# Substitutions in a minibinder against a KaiC-like protein

The target is a KaiC-like domain-containing protein from Methanomicrobiaceae.

Target sequence: MASIDEILAGGDAGLVVLAETSAEVFQDCTPDLVRKLTEKEYNVVIITINNPSTILKKSYIKSGIDVEKVFFIDSITKYALGGLPEDKDESMYFINQPGSLTDIGIELNKSFARLGGQKVCVIIDSINTMLIYTPSQTLIKFIHFLSNKLRLLHYLGVYICINGSIDPLLTNQLKSLSDEFIKL

Starting binder sequence: GEEEEEEEEEEERMEELRRKFKEAFNEYFKVNDKLKKTKSEEDAKKYQKQAEQVLIDWLKVQQ

In silico complex, binder last:
Amino acid sequence: MASIDEILAGGDAGLVVLAETSAEVFQDCTPDLVRKLTEKEYNVVIITINNPSTILKKSYIKSGIDVEKVFFIDSITKYALGGLPEDKDESMYFINQPGSLTDIGIELNKSFARLGGQKVCVIIDSINTMLIYTPSQTLIKFIHFLSNKLRLLHYLGVYICINGSIDPLLTNQLKSLSDEFIKL
Amino acid sequence: GEEEEEEEEEEERMEELRRKFKEAFNEYFKVNDKLKKTKSEEDAKKYQKQAEQVLIDWLKVQQ
């Protein structure tokens, strides 16, 4: 089983990783992952469904992460607040509701155009929270579409899931769509 | 006024992008369904290239 450090040391791009974490370490795993990516010169585009981007960015600044390389597709804040947060900035792109895979896809494509020619990693944080708002078979189709897009663009993809919280059949489908499966 | 007109233009732009995304998404899976069903190695290679082209073309729509 490869680790994230081994994947990053290989320098390989166009790779899609399903990254399993436990509930106990979940909150610590994502900042550590983002830090390692930015240290390897990746621009990181984070699709966040559970945590508002403004809260995540403040946490990343406190952790010493190079936030100039971090961009958020935030699918929850507008839904939760009914509007845009006062402390938004240009790194944050807000989707009207968390179940809109179409709008997520559009914002991803805009990010790819903006970051062309650079190293890019897309993080889904998390598969578990997307399943709250999206039927599993619709999500599988979206992951299939996104993963092949990332491979063609030579981008890295890291899809975060929490161990034991997803139907094993669905986990097997996600593994079959991924190039690597790791534990964080 | 000017603010309302700008919001209307952005909504129209977003609806056009949604239409184009849905078209690309649907076409991608239509081609992948043909890929799954075919027994011809030649046709399978053709459908795989077609699916890849859908992904490439969709990127160009927003550029």
């Amino acid at each position: 089983m490869a680790s994230i450090d081994e994947i990053l040391a290989g320098g390989d791009a166009g790779l899609v990783v399903l990254a399993e974490t436990s509930a106990e370490v979940f909150q610590d795993c994502t900042p550590d992952l983002v830090r390692k990516l930015t240290e390897k010169e990746y621009n990181v585009v984070i699709i966040t469904i559970n945590n508002p981007s403004t809260i995540l960015k403040k946490s990343y600044i406190k952790s010493g992460i190079d936030v100039e390389k971090v961009f958020f597709i935030d699918s929850i804040t507008k839904y939760a607040l009914g509007g845009l947060p006062e402390d938004k900035d240009e790194s944050m792109y807000f989707i009207n509701q968390p179940g809109s895979l179409t709008d997520i896809g559009i914002e991803l494509n805009k990010s790819f155009a903006r970051l062309g020619g650079q190293k890019v990693c897309v993080i889904i944080d998390s598969i578990n929270t997307m399943l709250i708002y999206t039927p599993s078979q619709t999500l599988i189709k979206f992951i299939h579409f996104l993963s092949n897009k990332l491979r063609l663009l030579h981008y890295l993809g890291v899809y975060i899931c929490i161990n034991g919280s997803i139907d094993p059949l669905l986990t097997n489908q996600l593994k079959s769509l991924s190039d690597e499966f790791i534990k964080l | 006024g000017e603010e309302e007109e700008e919001e209307e233009e952005e909504e129209e732009r977003m609806e056009e992008l949604r239409r184009k995304f849905k078209e690309a998404f649907n076409e991608y899976f239509k081609v992948n369904d043909k890929l799954k069903k075919t027994k011809s190695e030649e046709d399978a290679k053709k459908y795989q290239k077609q699916a890849e082209q859908v992904l490439i073309d969709w990127l160009k729509v927003q550029q």

Every structure and effect described here is a computed prediction, and none rests on a binding measurement.

1. N32D leaves predicted affinity essentially unchanged relative to the reference, meaning the best design so far, which here is the starting binder. Asn32, in the binder's first helix, only grazes target His144, as does the similarly sized Asp. Binder Tyr28 stops packing against His144, at no evident cost. The substitution is not retained.

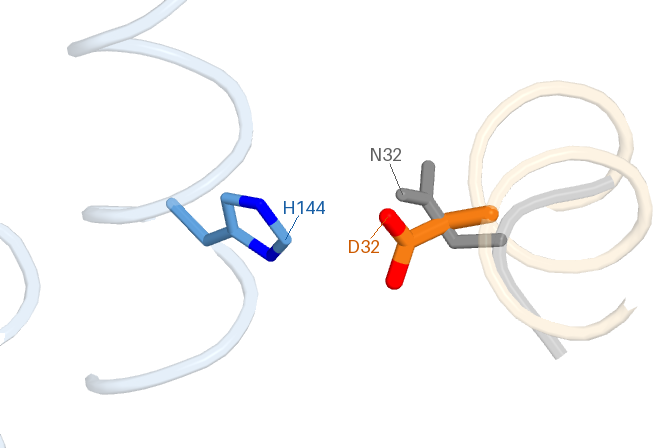
N32D beside target His144, with the old side chain in gray, the new one in orange and the target in blue. These views use one predicted model apiece and draw its polar contacts as dashes; only those that persist from model to model count as bonds in the text.

2. R18H+F29L is computed to be strongly unfavorable. In the reference, binder Arg18 packs against target Thr102 and Ile106 and forms a salt bridge with Asp103. Farther along the first helix, Phe29 lies against target Lys141, His144 and Phe145. The mutant cannot be placed on the target with confidence, so its contacts are unknown. His is shorter than Arg and usually uncharged, while Leu lacks the flat ring of Phe, and either change could contribute. Both are discarded.

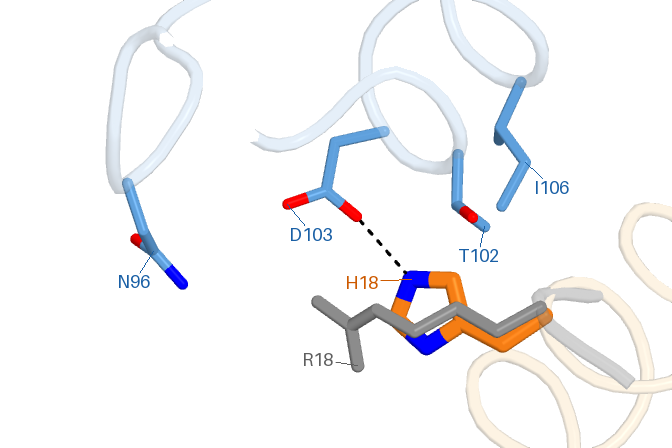
R18H with target Asn96, Thr102, Asp103 and Ile106.

3. With E5G+E16Y, predicted affinity increases. Neither position, both in the first helix, makes a lasting contact with the target before or after substitution. The one addition is in the second helix, where binder Leu59 now packs against target Leu153. Removing negative charge from the Glu-rich start of the binder may help indirectly, but the contacts offer no clear explanation. This mutant becomes the reference.

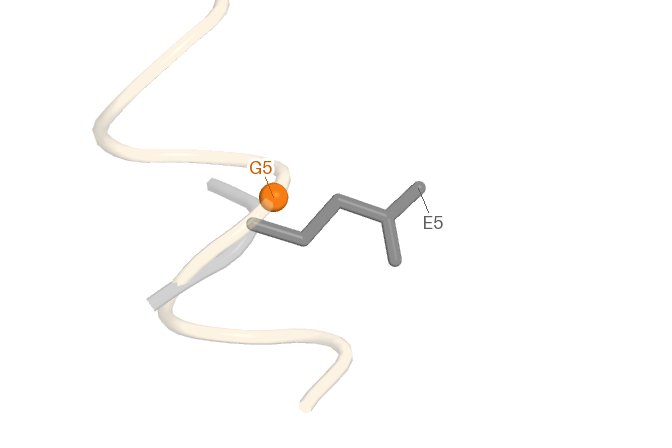
E5G, with no target residue near enough to be shown.

4. Predicted affinity decreases sharply for F25Y+E52L+Q62N. Tyr25 keeps the packing of binder Phe25 against target Lys141, Phe142 and Phe145 and adds a hydrogen bond to the Phe142 backbone, yet neighboring binder Phe21 loses contact with Phe142. In the second helix, Leu52 only brushes target Leu152, against which Glu52 packs. Asn62 still meets target Asn109 but lacks the packing and backbone hydrogen bond that Gln62 makes with Lys110, and binder Trp58 loses a hydrogen bond to Asn109. The added hydroxyl may disturb the aromatic cluster, although its effect cannot be separated from the others. The reference stands.

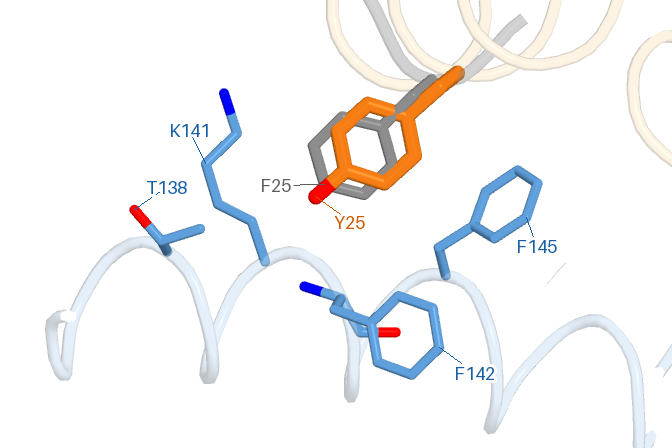
F25Y among target Thr138, Lys141, Phe142 and Phe145.

5. E27K+Q62G is computed to be about neutral. Binder position 27, in the first helix, has no steady partner on the target with either charge. Gly62 gives up the contacts of Gln62 with target Lys110 and scarcely reaches Asn109, while binder Gln63 settles against target Ala113. The Gln62 side chain therefore seems dispensable, unless the other changes compensate for it. Neither substitution is kept.

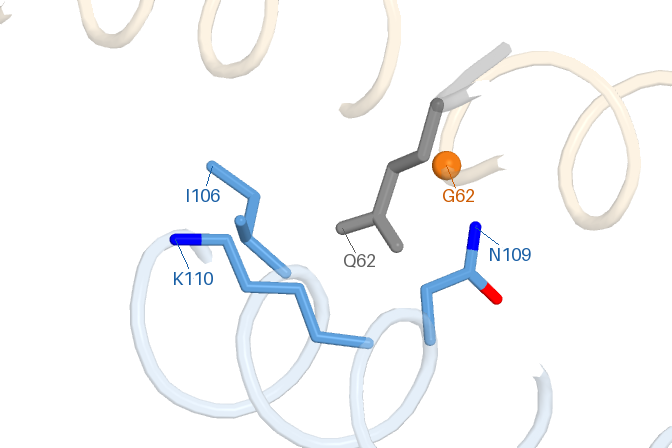
Q62G near target Ile106, Asn109 and Lys110.

6. L55R alone causes a large decrease in predicted affinity. Binder Leu55 projects from the second helix onto target Phe145, Asn148 and Leu152, and with Arg in its place no reliable model of the complex emerges. A long, positively charged side chain is probably a poor match for this largely nonpolar patch, which also has target Lys149 at its edge. Leu55 stays.

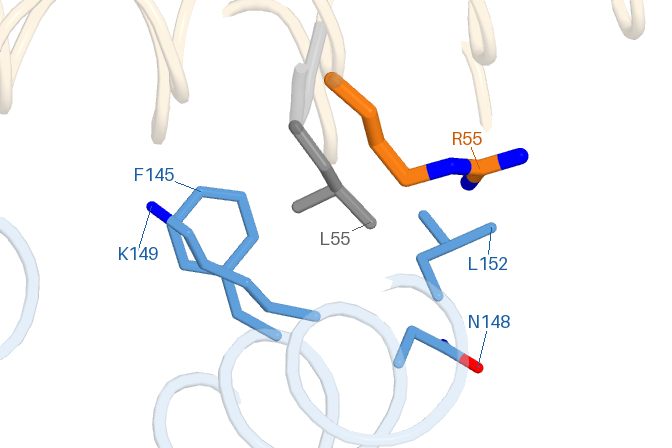
L55R with target Phe145, Asn148, Lys149 and Leu152.

7. The substitution R18N is computed to be highly unfavorable. As in mutant 2, the binder's placement becomes uncertain, but here position 18 alone is responsible. Arg offers both a long aliphatic stem to target Thr102 and Ile106 and a positive charge to Asp103. Asn, like His, presumably cannot fill this double role. Arg18 is retained.

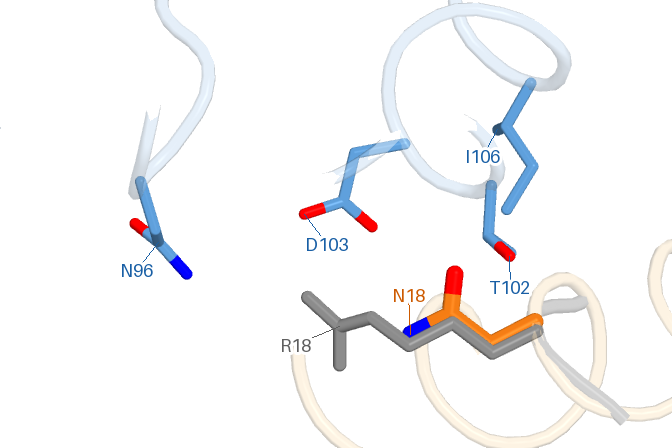
R18N with target Asn96, Thr102, Asp103 and Ile106.

8. Predicted affinity decreases markedly with F29E. Binder Phe29 packs against target Lys141 and His144 in the current reference, whereas Glu29 meets only Lys141 and forms no salt bridge with it. Binder Asn32 now rests against His144, and Tyr28 loses its hydrogen bond to that residue. One possible explanation is that a carboxylate here is partly shielded from water without gaining a charge partner. The mutant is set aside.

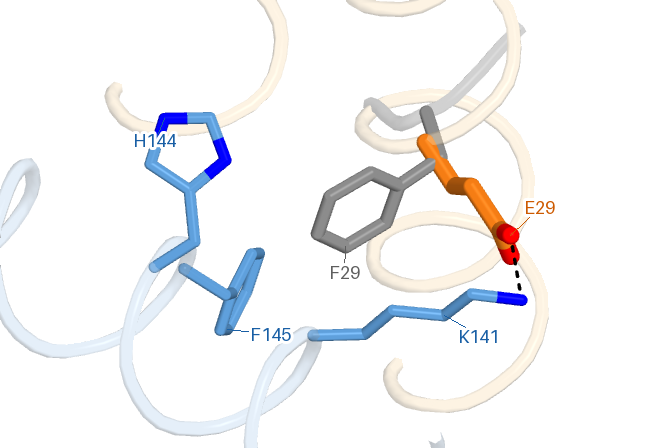
F29E beside target Lys141, His144 and Phe145.

9. F29N+A51M+L59H is computed to be favorable. Like Glu29, Asn29 packs only against target Lys141, which suggests that the loss of the ring is not by itself what harms mutant 8. In the second helix, Met51 lightly touches target His144, where Ala51 has no stable contact. His59 keeps the packing of Leu59 against target Lys149 and Leu153 but not Phe112. Elsewhere, binder Lys22 gains contact with target Thr102, and Tyr28 gains a hydrogen bond to the His144 backbone. Against this, binder Leu55 loses contact with Leu152, Trp58 loses a hydrogen bond to Asn109, and Gln62 loses its bond to the Lys110 backbone. These mixed changes single out no one cause, and all three substitutions pass into the reference.

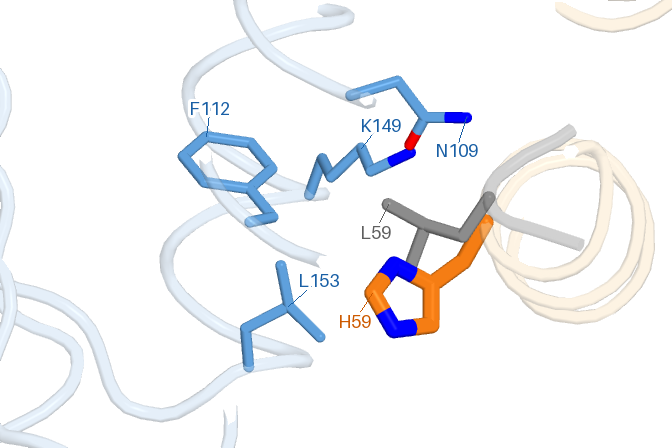
L59H with target Asn109, Phe112, Lys149 and Leu153.

10. Q62T increases predicted affinity. In the reference, binder Gln62 now makes only glancing contact with target Ala113. Thr62 packs against target Asn109 and hydrogen-bonds to both its side chain and its backbone. Binder Trp58 also recovers its hydrogen bond to Asn109, and Gln63 packs against Ala113. The short, branched Thr probably holds its hydroxyl where it can fasten the end of the second helix to Asn109. This mutant is the new reference.

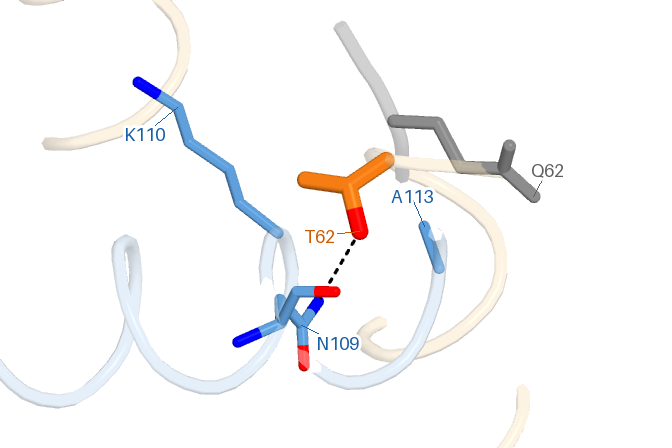
Q62T with target Asn109, Lys110 and Ala113.

11. For F25Q+N32Y+E52M, the computed effect is strongly unfavorable. Of the target residues that binder Phe25 packs against, Gln25 keeps Phe145 and loses Lys141 and Phe142. The other substitutions add contacts: Tyr32 packs against target Lys141 and His144, and Met52 reaches Asn148 as well as Leu152. Binder Asp33 also forms a salt bridge with Lys141. However, the Trp58 backbone loses its hydrogen bond to target Asn109, Thr62 loses its bond to the Asn109 backbone, and Gln63 leaves Ala113. Gains at the rim apparently fail to offset losses in the center and at the binder's C-terminal end. None of these substitutions is adopted.

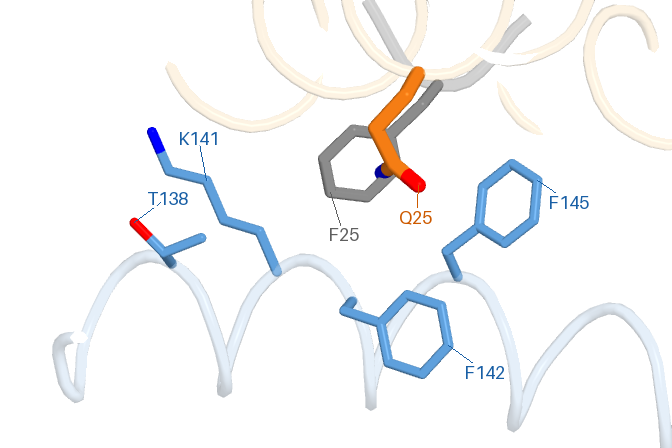
F25Q among target Thr138, Lys141, Phe142 and Phe145.

12. F25L+E52Q+Q63T decreases predicted affinity. Leu25 is nonpolar, but it too retains only target Phe145, which binder Ala24 now also packs against. Gln52 preserves the contact with target Leu152, and Thr63, at the binder's tip, preserves that with Ala113. Binder Thr62 loses its hydrogen bond to the Asn109 backbone. Reduced packing at position 25 is a likely cause, though an unproven one, since every mutant at this position also alters position 52. The reference is unchanged.

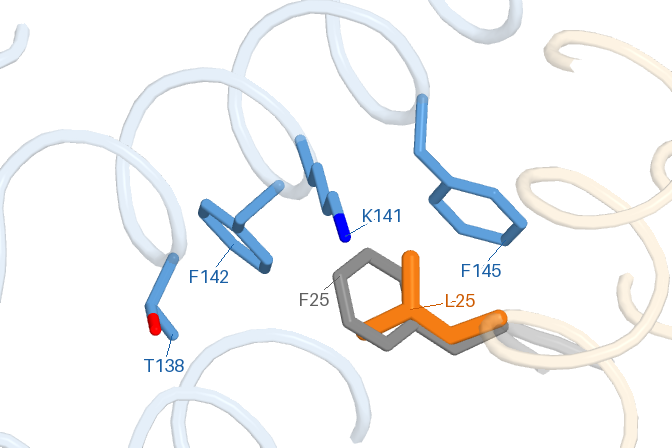
F25L among target Thr138, Lys141, Phe142 and Phe145.

13. Reversing an earlier substitution with N29F has no appreciable effect on predicted affinity. Binder Phe29 covers target His144 and Phe145 in addition to Lys141, the sole partner of Asn29. Meanwhile, binder Tyr28 loses its hydrogen bond to the His144 backbone, and Glu52 loses contact with target Leu152. Since Phe and Asn fare alike here, the gain in mutant 9 probably owes more to A51M, L59H or both. Asn29 remains.

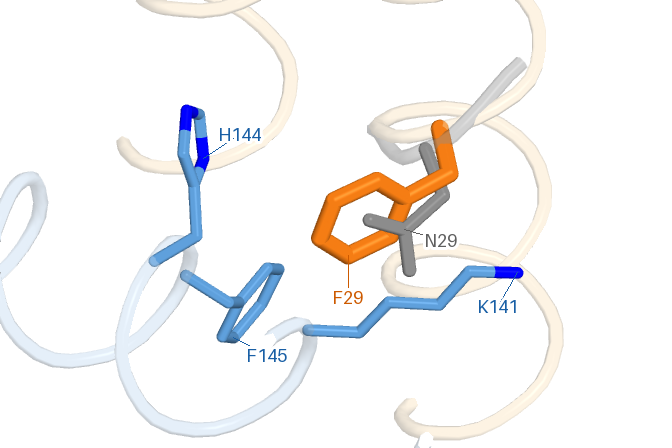
N29F beside target Lys141, His144 and Phe145.

14. F21W+A24L is computed to be unfavorable. Binder Phe21, in the first helix, sits against target Thr102, Gly105, Phe142 and Phe145. Trp21 keeps all these partners and adds a hydrogen bond to Thr102, but binder Lys22 no longer packs against that residue. Leu24 lacks even the light contact that Ala24 makes with Phe145. The larger side chains may crowd a site that is already well filled, though the contacts do not establish this. Neither is carried forward.

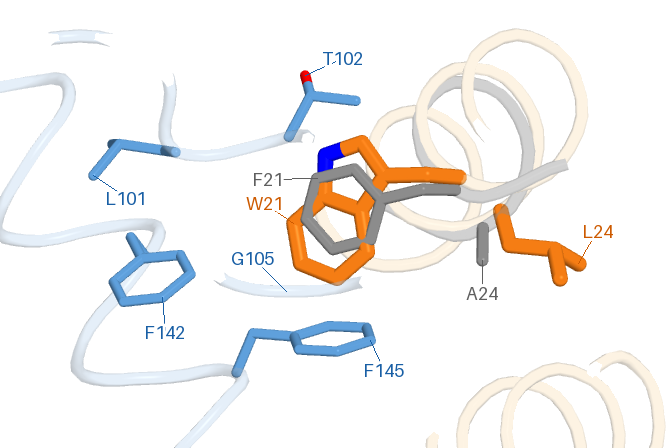
F21W+A24L with target Leu101, Thr102, Gly105, Phe142 and Phe145.

15. Predicted affinity decreases steeply with L17F+L55F+Q63T. Binder Phe17 extends the contact of Leu17 with target Ile106 to include Lys110. Phe55 meets the same target residues as Leu55, namely Phe145, Asn148, Lys149 and Leu152, and Thr63 stays against Ala113. The losses fall on neighbors: binder Trp58 parts from Phe145, and His59 from Lys149 and Leu153. A bulky ring at position 55 may prop the second helix away from the target, although the other substitutions could contribute. The reference is kept.

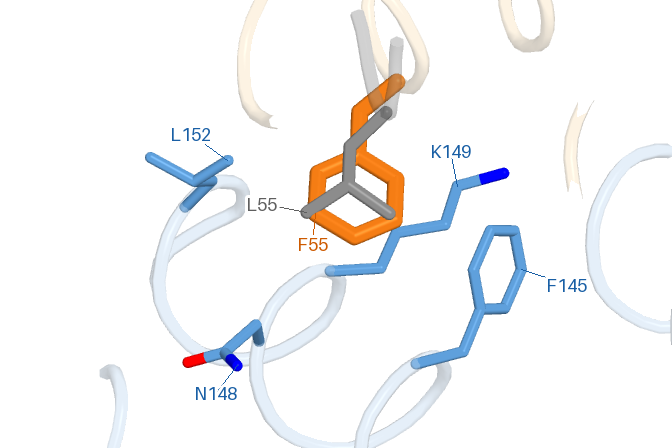
L55F with target Phe145, Asn148, Lys149 and Leu152.

16. N29H is computed to be roughly neutral. Binder His29 keeps the packing of Asn29 against target Lys141, adds a hydrogen bond to its backbone and also packs against His144. As with Phe, extra contacts here bring no clear benefit. The similar results for Asn, Phe and His fit the inference that the charge of Glu is what this position tolerates poorly. The substitution is not taken up.

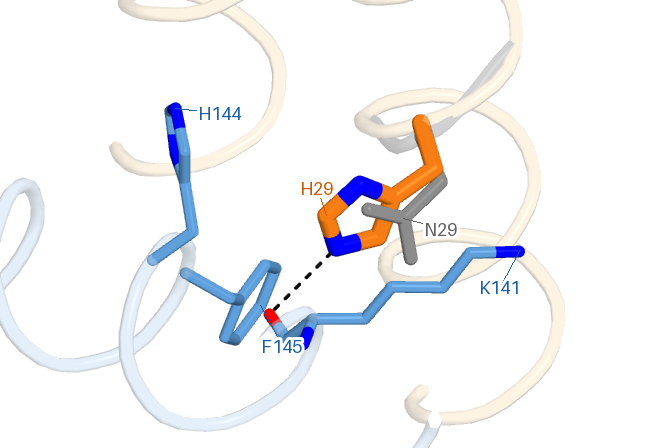
N29H beside target Lys141, His144 and Phe145.

The best design overall is mutant 10, which carries E5G+E16Y+F29N+A51M+L59H+Q62T. Its interface is modeled with confidence, and its predicted affinity is much higher than that of the starting binder.

Final binder sequence: GEEEGEEEEEEERMEYLRRKFKEAFNEYNKVNDKLKKTKSEEDAKKYQKQMEQVLIDWHKVTQ

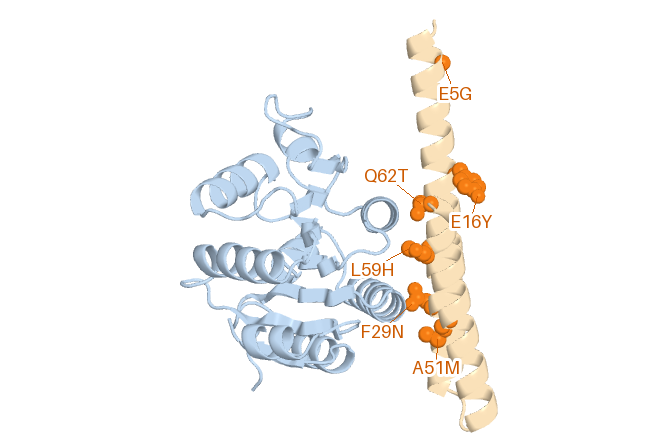
The final complex, with the target in pale blue, the binder in pale orange and the side chains that differ from the start as orange spheres.

The predictions favor a binder that covers the helical surface around target Ile106, Phe142 and Phe145 with closely fitting nonpolar side chains and secures its edges with polar contacts. In the first helix, Met14 and Leu17 cover Ile106, Arg18 supplies the reach and charge to pair with Asp103, and Phe21 and Phe25 form the aromatic center. Tyr28 hydrogen-bonds to target His144 and Asn148. In the second helix, Leu55 suits the patch between target Phe145 and Leu152, Trp58 spans Asn109 and Phe145, His59 lies against Lys149 and Leu153, and Thr62 offers a compact hydrogen-bonding partner to Asn109.

Binder position 29 accepts Asn, Phe or His. The clearest changes to avoid are Glu at that position, Asn in place of Arg18, and Arg in place of Leu55. Replacing Phe25 or enlarging residues 21 and 55 also appears unfavorable, although that evidence comes only from combined substitutions. Added contacts often bring no predicted gain, so each is best weighed against what neighboring residues lose.